Target, cell division protein ZapA from unclassified Pelagibacteraceae: MMPSLELNIAGRPLKIQCSEDNQEVVKQIATEISSLIDLEKRESVPFLTSTFIAFLKSMENKFNEEKILKETLNTKLFYENQIQKLEEEKRDLKQIVDSILLKLNSELSSE

Starting minibinder: SKKDKKSYKKSSILLSLFAELPNKPIELPGVSEEIKDKIVEILDKVAERFGVNIKIEKKEDGIRVTFLFN

Folding the sequences together gives this model.
Amino acid sequence: MMPSLELNIAGRPLKIQCSEDNQEVVKQIATEISSLIDLEKRESVPFLTSTFIAFLKSMENKFNEEKILKETLNTKLFYENQIQKLEEEKRDLKQIVDSILLKLNSELSSE
Amino acid sequence: SKKDKKSYKKSSILLSLFAELPNKPIELPGVSEEIKDKIVEILDKVAERFGVNIKIEKKEDGIRVTFLFN
């Protein structure tokens, strides 16, 4: 069952369905949204226009954050691949060293 | 995490406000061609992300945007 939550967004009521666990976060988001809309308000600017401008700015920021996240993930994947290659090289080198030590140890123990 | 859920819900709440005012055109007069192109780019991504139809009308001195909710 999904309880409902009534919000006030810059003076306009909005009712949404929201779990109890998320209600405090959603209320905080509603306060942030109201602040964004109020920043875009000017004399004679309709509520719809202020809200649209706030929406555009919010979406631009979100897409920029996603772009940065994608770039960060790509960089992480690049270095993970490099680490994997270095681990493989280390493993191969260790195998070579172990093989040499085994042969040397065998020659020292017998004739 | 809570940060990831908070970011996503902000966009959805804003979009829900537009759903309560369906089919009303939004006029933005006096915007440059560069800004119009930026708005179109953002709205194309919004349409894809939320599965909504957006009517965009570039005008000589502005841009008109209409959200078409079903």

All structures and binding effects described here are computed rather than measured, and may be mistaken.

## Mutant 1: L14V

Each mutant is compared with the template, the best design so far, which at first is the starting sequence. L14V shortens Leu14 in the binder's first helix, where it rests against target Ile33 and Phe55. The mutant is predicted to bind worse and is set aside. Its position on the target is uncertain, so new contacts cannot be assigned. Valine may fall short of these two residues, and its branched shape is also less suited to a helix.

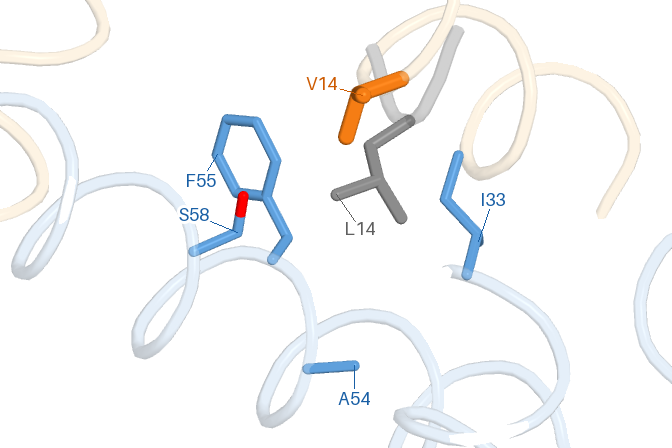
L14V is overlaid on the template's pose near target Ile33 and Phe55, with the old side chain in gray, the new one in orange and target residues in blue. Each close-up shows one of several predicted models, with close polar atoms joined by dashes; some don't hold up in repeat predictions, and the text doesn't count them.

## Mutant 2: I13K/E20I

Both mutations lie in the first helix, where binder Ile13 contacts target Ile29 and Ile33, and binder Glu20 lies against target Leu14. Predicted affinity falls, and the template stays. No reliable bound arrangement emerges. Placing a charged lysine beside two hydrophobic side chains is a plausible cost, but this pair alone cannot separate the effects of the two mutations.

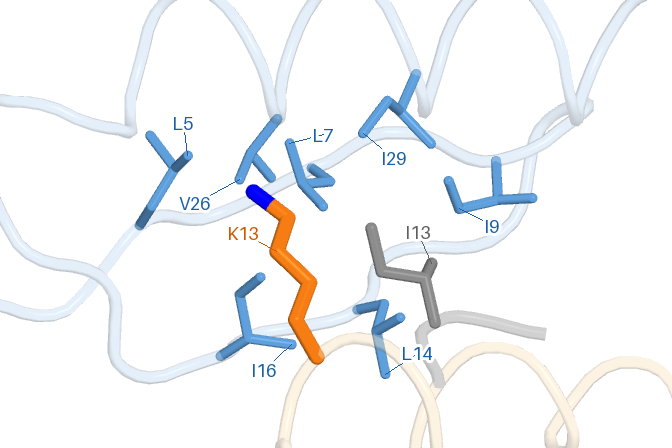
I13K is superimposed on the template's pose, with target Leu14, Ile16, Val26 and Ile29 among the residues drawn.

## Mutant 3: L21G

L21G removes the side chain of Leu21, a binder loop residue that touches target Leu48. The change is computed to be unfavorable and is not kept. The mutant cannot be placed on the target with confidence. Glycine offers nothing in place of the leucine contact, and it may also make the loop more flexible and so costlier to order on binding.

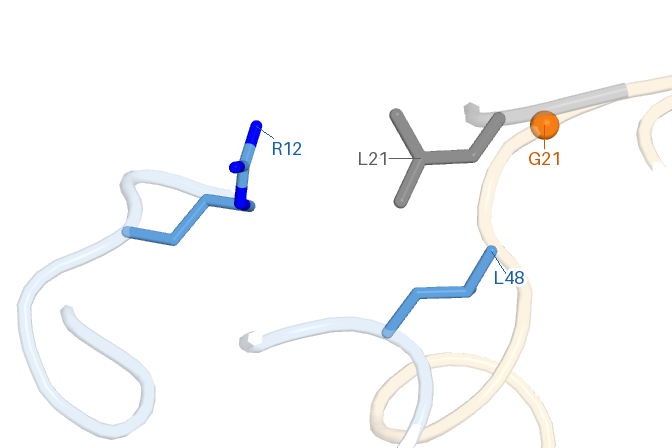
L21G is shown in the template's pose beside target Arg12 and Leu48.

## Mutant 4: L17Y/F18S

This mutant alters two neighbors in the binder's first helix. Leu17 meets target Ile9, Leu14 and Thr51, while Phe18 sits among target Leu48, Thr51, Phe52 and Phe55. Predicted affinity falls sharply, and neither mutation is retained. The modelled complex is too uncertain to give new contacts. A small, polar serine probably leaves the space of the phenyl ring unfilled, and tyrosine may crowd the leucine site; either or both could be responsible.

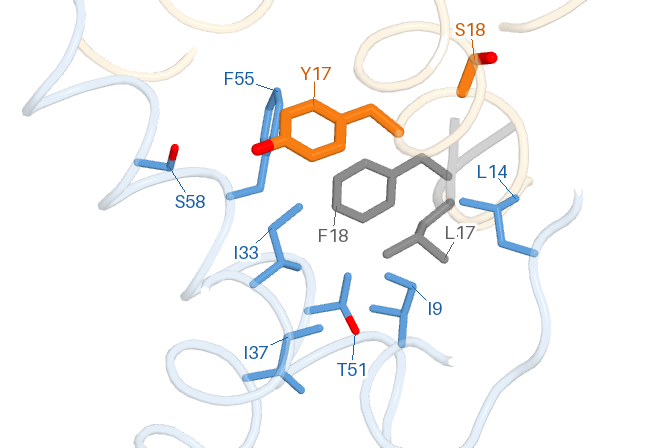
L17Y/F18S is laid onto the template's pose among target residues that include Ile9, Leu14, Thr51 and Phe55.

## Mutant 5: I13K

Here I13K is made alone, replacing the binder isoleucine that lies against target Ile29 and Ile33. The mutant is predicted to bind far worse, so the template is unchanged. It has no dependable pose, but the loss can be assigned to this one mutation, and probably reflects the cost of burying a charge against a nonpolar surface. The milder loss with I13K/E20I hints that E20I offsets some of the damage, although neither structure is certain enough to show how.

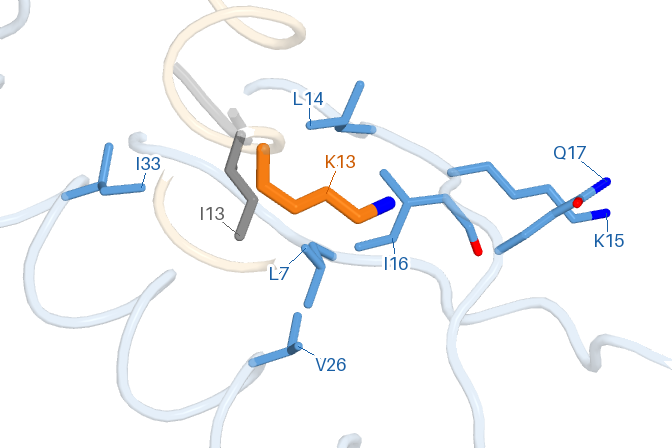
I13K is overlaid on the template's pose, with target Leu7, Leu14, Ile16, Val26 and Ile33 among its surroundings.

## Mutant 6: F18N

F18N puts a small amide in place of the binder ring that contacts target Leu48, Thr51, Phe52 and Phe55. The mutation is computed to be strongly unfavorable and is dropped. No trustworthy pose is available. Asparagine probably cannot cover this largely hydrophobic patch or find enough hydrogen-bond partners there. The result also shows that a polar residue at position 18 can cause a large predicted loss without any change at position 17.

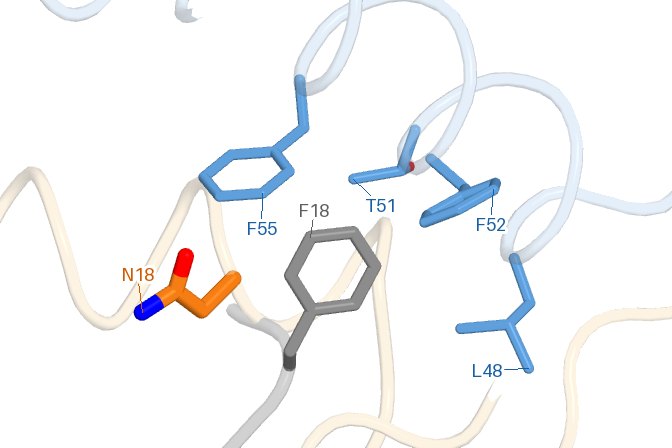
F18N is placed in the template's pose next to target Leu48, Thr51, Phe52 and Phe55.

## Mutant 7: I13V/K45L

I13V trims the binder residue facing target Ile29 and Ile33, and K45L replaces a lysine in the second helix that leans on target Phe63. Together they lower predicted affinity, and the template stands. The binding geometry is again unresolved. Valine may fill its site less completely, and leucine removes a positive charge near an acidic stretch of the target, but the share of each is unknown.

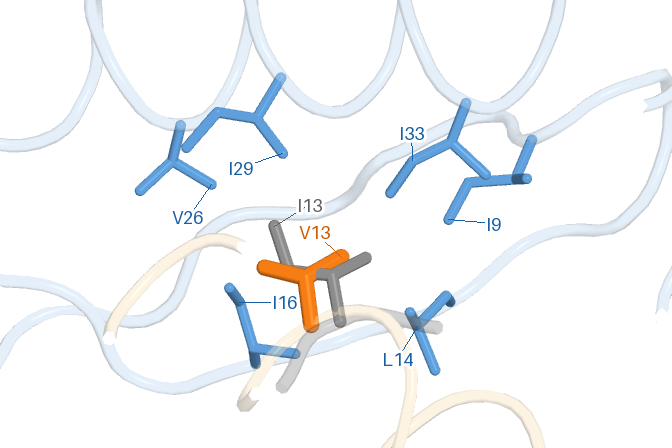
I13V is shown with nearby target residues, including Val26, Ile29 and Ile33.

## Mutant 8: L21E

L21E introduces a negative charge into the binder loop, where leucine touches target Leu48. Predicted affinity rises sharply, and this mutant becomes the template. Glu21 forms a salt bridge with target Arg12, and binder Ile26 gains a contact with target Thr49. Pairing with the arginine appears to be worth more than the original hydrophobic contact. The opposite outcome with glycine suggests that the gain comes from what glutamate adds, since simply removing leucine does not help.

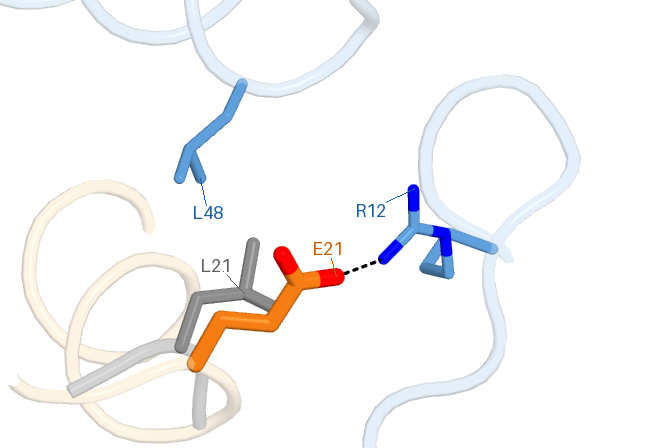
L21E is shown alongside target Arg12 and Leu48.

## Mutant 9: F18V

F18V keeps binder position 18 hydrophobic but removes the ring that reaches target Leu48, Thr51, Phe52 and Phe55. The mutant is predicted to bind worse than the new template and is not carried forward. Of those partners, Val18 retains only Thr51. Contacts shift elsewhere, including a new hydrogen bond from binder Ser11 to target Ser58, but apparently do not compensate. The site seems to need bulk and reach as well as nonpolar character.

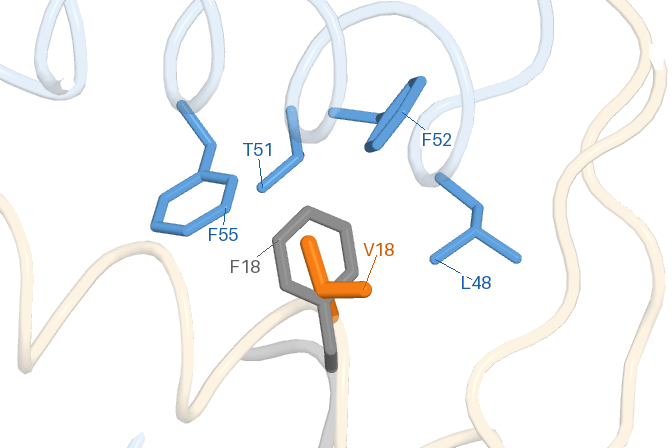
F18V is drawn with target Leu48, Thr51, Phe52 and Phe55.

## Mutant 10: K45F

In the binder's second helix, K45F substitutes an aromatic ring for the lysine lying against target Phe63. Predicted affinity falls, so Lys45 stays. Phe45 touches target Met59, Lys62, Phe63 and Glu66, and binder Glu41 and Ile42 now reach Phe63 too. However, binder Leu43 loses target Leu56, and binder Val46 loses target Phe63. The ring may gain its own contacts by disturbing those of its neighbors, so a broader footprint need not mean a better fit.

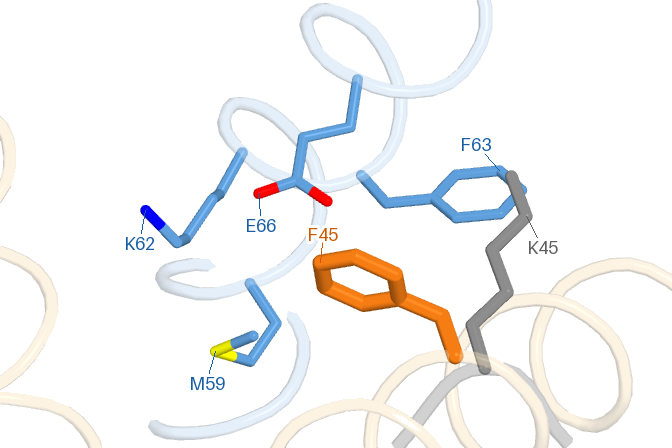
K45F appears beside target Met59, Lys62, Phe63 and Glu66.

## Mutant 11: K9I/I35R

Binder Lys9, in the first helix, hydrogen-bonds to target Asn22 and touches target Ile29, whereas Ile35, in the second helix, has no consistent target contact. K9I/I35R is predicted to bind better and becomes the template, with L21E retained.

Ile9 keeps the contact with target Ile29, and Arg35 forms a salt bridge with target Glu60. Elsewhere, binder Lys5 takes over the hydrogen bond to Asn22, Lys3 pairs with target Glu65 and Ile42 reaches target Phe63, while Lys6 loses its salt bridge with target Glu32. A nonpolar residue facing isoleucine and a basic one facing glutamate are both reasonable matches, and the gain cannot be assigned to either alone.

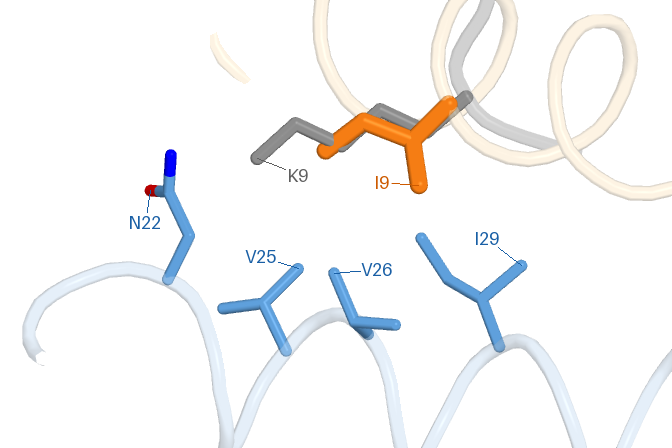
K9I is shown near target Asn22, Val25, Val26 and Ile29.

## Mutant 12: E27Y

E27Y changes a residue in the binder's first strand that only grazes target Thr49. Predicted affinity is essentially unchanged, and the template keeps Glu27. Tyrosine makes the same marginal contact. The side chain probably lies too far from the target for its charge or size to matter much.

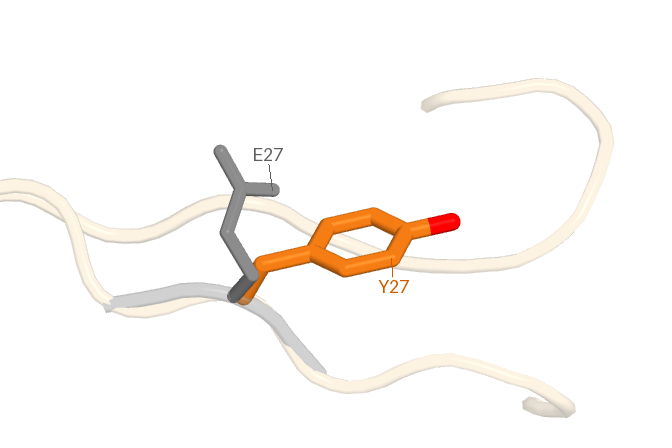
E27Y is shown with no target residue near enough to be drawn.

## Mutant 13: L17V/L28W

L17V shrinks the binder residue that contacts target Ile9, Leu14 and Thr51, while L28W enlarges a first-strand residue resting on target Phe52 and Ile53. The pair is computed to be about neutral and is not adopted. Val17 exchanges target Leu14 for Phe47, and Trp28 adds target Leu56 to the existing partners. The backbone of binder Glu27 gains a hydrogen bond to target Thr49, while binder Lys38 loses its packing against target Glu60. Both sites may tolerate other hydrophobic residues, or a gain at one may cancel a loss at the other.

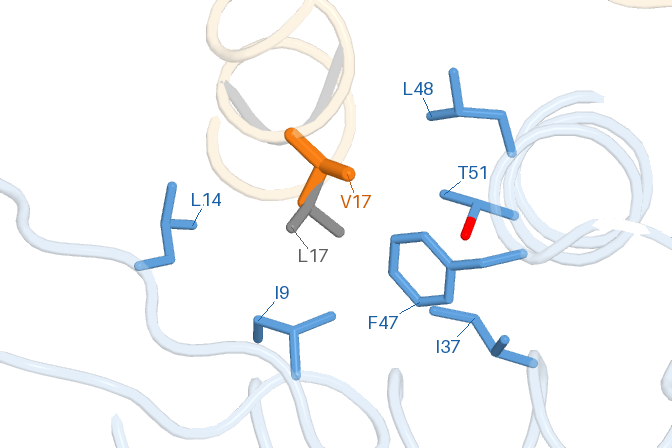
L17V is drawn among target residues including Ile9, Leu14, Phe47 and Thr51.

## Mutant 14: L14F/R35E

L14F enlarges the binder residue against target Ile33 and Phe55, and R35E reverses the charge that pairs with target Glu60. The mutant is predicted to bind about as well as the template, which remains in place.

Phe14 keeps the leucine's partners and adds target Leu36, Thr51 and Ala54, while Glu35 pairs with target Arg42 instead of Glu60. The salt bridge to target Arg12 passes from binder Glu21 to Glu20, and the one between binder Lys3 and target Glu65 disappears. Extra packing may be balanced by less favorable charge pairing, although this mutant alone cannot establish that.

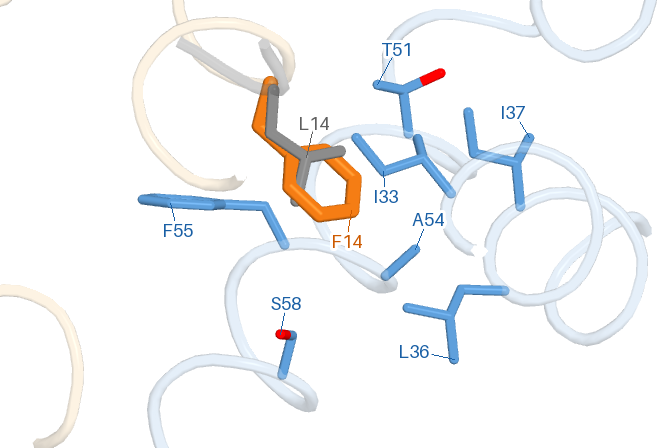
L14F is shown with target residues including Ile33, Leu36, Thr51, Ala54 and Phe55.

## Mutant 15: K5M/F18L

In the binder's first helix, K5M replaces the lysine that hydrogen-bonds to target Asn22, and F18L replaces the ring set among target Leu48, Thr51, Phe52 and Phe55. The combination is computed to be unfavorable and is discarded. Met5 only brushes Asn22, and Leu18 loses Leu48 while keeping the other partners. A cost from the smaller side chain would agree with the other substitutions at position 18, but the missing hydrogen bond may also contribute.

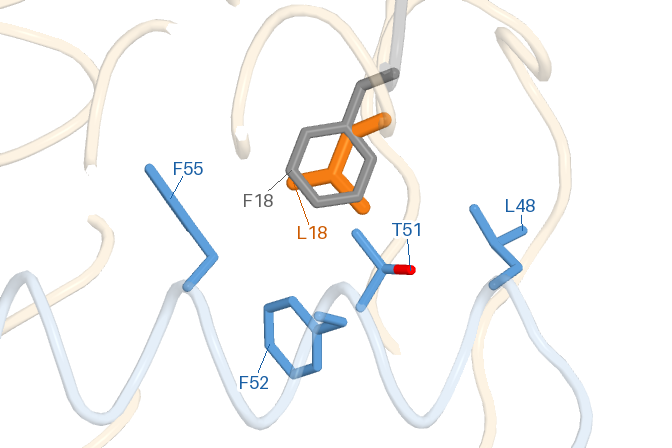
F18L is pictured against target Leu48, Thr51, Phe52 and Phe55.

## Mutant 16: L43Q

L43Q places a polar side chain in the binder's second helix, where leucine contacts target Phe52 and Leu56. Predicted affinity falls, and Leu43 is kept. Gln43 makes no lasting contact with the target. Among other shifts, binder Ile42 trades target Glu60 for Met59, and binder Leu17 loses target Thr51. The likely cause is the loss of hydrophobic packing, since an amide is a poor partner for phenylalanine and leucine.

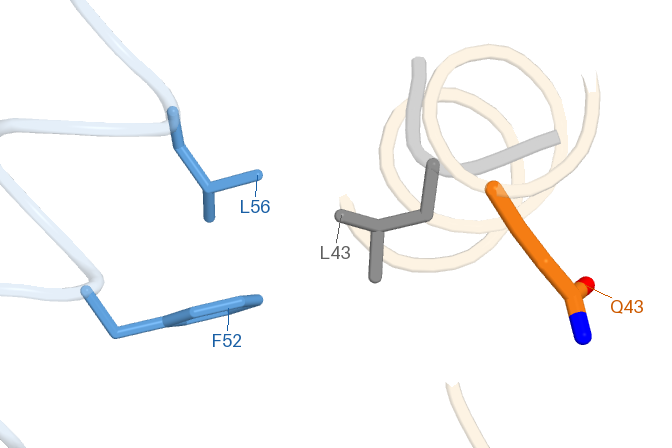
L43Q is shown next to target Phe52 and Leu56.

## Mutant 17: L14F

L14F is now made alone, replacing the binder leucine that contacts target Ile33 and Phe55. The mutant is predicted to bind better and becomes the template. Phe14 keeps both contacts and extends to target Ile37, Thr51 and Ala54, although binder Phe50 loses target Met59. The ring appears to fill space that leucine leaves open, consistent with the loss predicted for the smaller valine. Because L14F/R35E is neutral on the same background, R35E probably cancels this benefit in the double mutant.

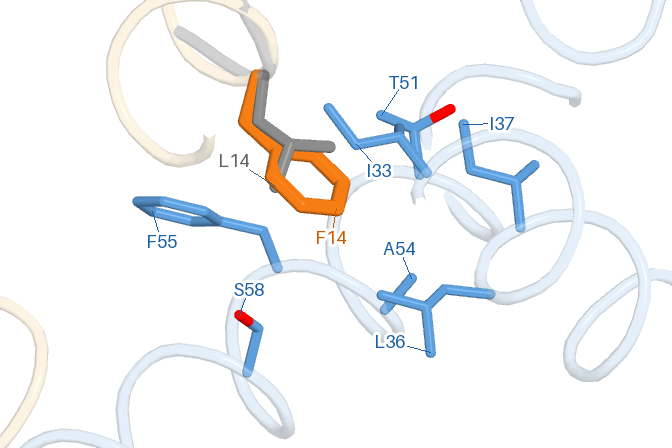
L14F is drawn with target residues including Ile33, Ile37, Thr51, Ala54 and Phe55.

## Mutant 18: E20A/K24R

E20A truncates the binder glutamate lying against target Leu14, and K24R exchanges one basic residue for another in the binder loop beside target Leu48. Predicted affinity holds about level, so neither mutation is taken forward. Ala20 has no regular contact with the target, while Arg24 still rests on Leu48. Unless the two effects cancel, the Glu20 contact contributes little and either long basic side chain serves at position 24.

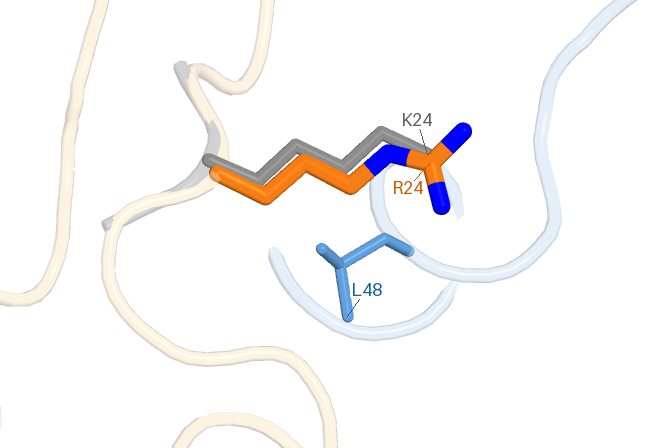
K24R is shown beside target Leu48.

## Mutant 19: S16A/K38A

Alanine replaces both binder Ser16, which touches target Leu14 from the first helix, and binder Lys38, which touches target Glu60 from the second. The computed effect is negligible, and the template is retained. Ala16 preserves its contact, whereas Ala38 no longer reaches the target. Binder Leu15 and Leu28 also lose touch with target Phe55 and Phe52, respectively. The serine hydroxyl and the lysine side chain both seem dispensable, the latter perhaps because binder Arg35 is available to pair with Glu60.

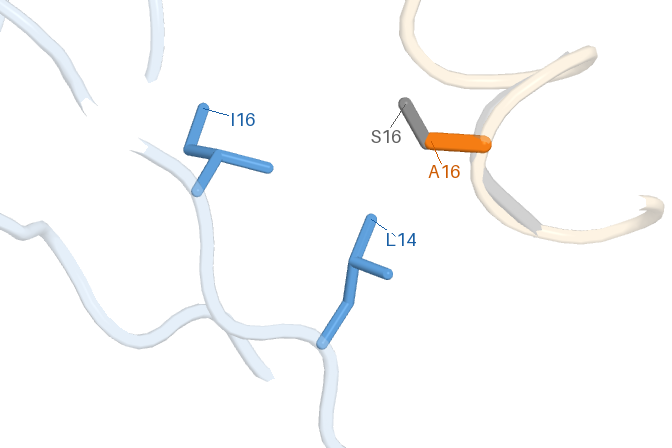
S16A is shown with target Leu14 and Ile16.

## The best design

Mutant 17 ranks highest in the series. It carries K9I/L14F/L21E/I35R and is predicted to bind far better than the starting design, with a confidently modelled interface.

Final sequence: SKKDKKSYIKSSIFLSLFAEEPNKPIELPGVSEERKDKIVEILDKVAERFGVNIKIEKKEDGIRVTFLFN

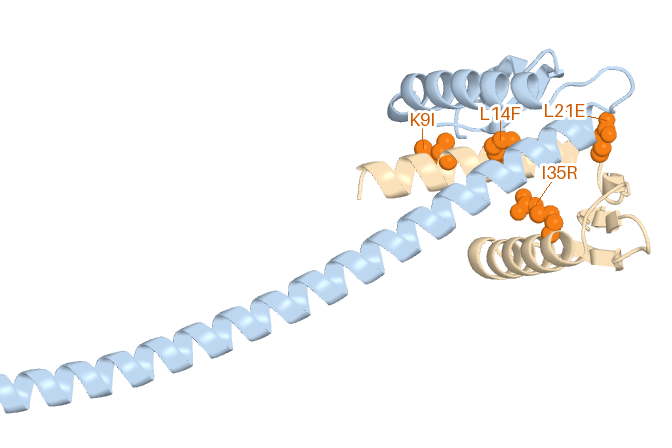
The whole final complex is shown with the target in pale blue, the binder in pale orange and the side chains changed by K9I/L14F/L21E/I35R as orange spheres.

## What the predictions favor for ZapA

The predictions favor a broad hydrophobic interface with large side chains at its center. Phenylalanine is the best residue tried at binder position 14, facing target Ile33, Ile37, Ala54 and Phe55, and at position 18, facing target Leu48, Thr51, Phe52 and Phe55. Aliphatic residues are preferred on either side, with binder Ile13 against target Ile29 and Ile33, and binder Leu43 against target Phe52 and Leu56. Binder Ile26, Val46, Val65 and Phe67 also cover target Phe52 or Phe55 in the model, although no mutant tests them.

Around this center, the predictions favor complementary charges. The clearest case is glutamate at binder position 21, opposite target Arg12. Arginine at position 35, opposite target Glu60, appears preferable to glutamate, although its advantage over isoleucine is not separated from that of K9I. Binder positions 16, 20, 24, 27 and 38 appear more permissive, and positions 17 and 28 may accept other hydrophobic residues, but most of that evidence comes from double mutants.

The changes to avoid, by these predictions, are smaller side chains at binder positions 14 and 18, charged or polar ones at 13, 18 and 43, and glycine at 21. Phenylalanine at 45 is also disfavored despite its added contacts, so extra bulk is best reserved for sites such as position 14, where the target appears to have room for it.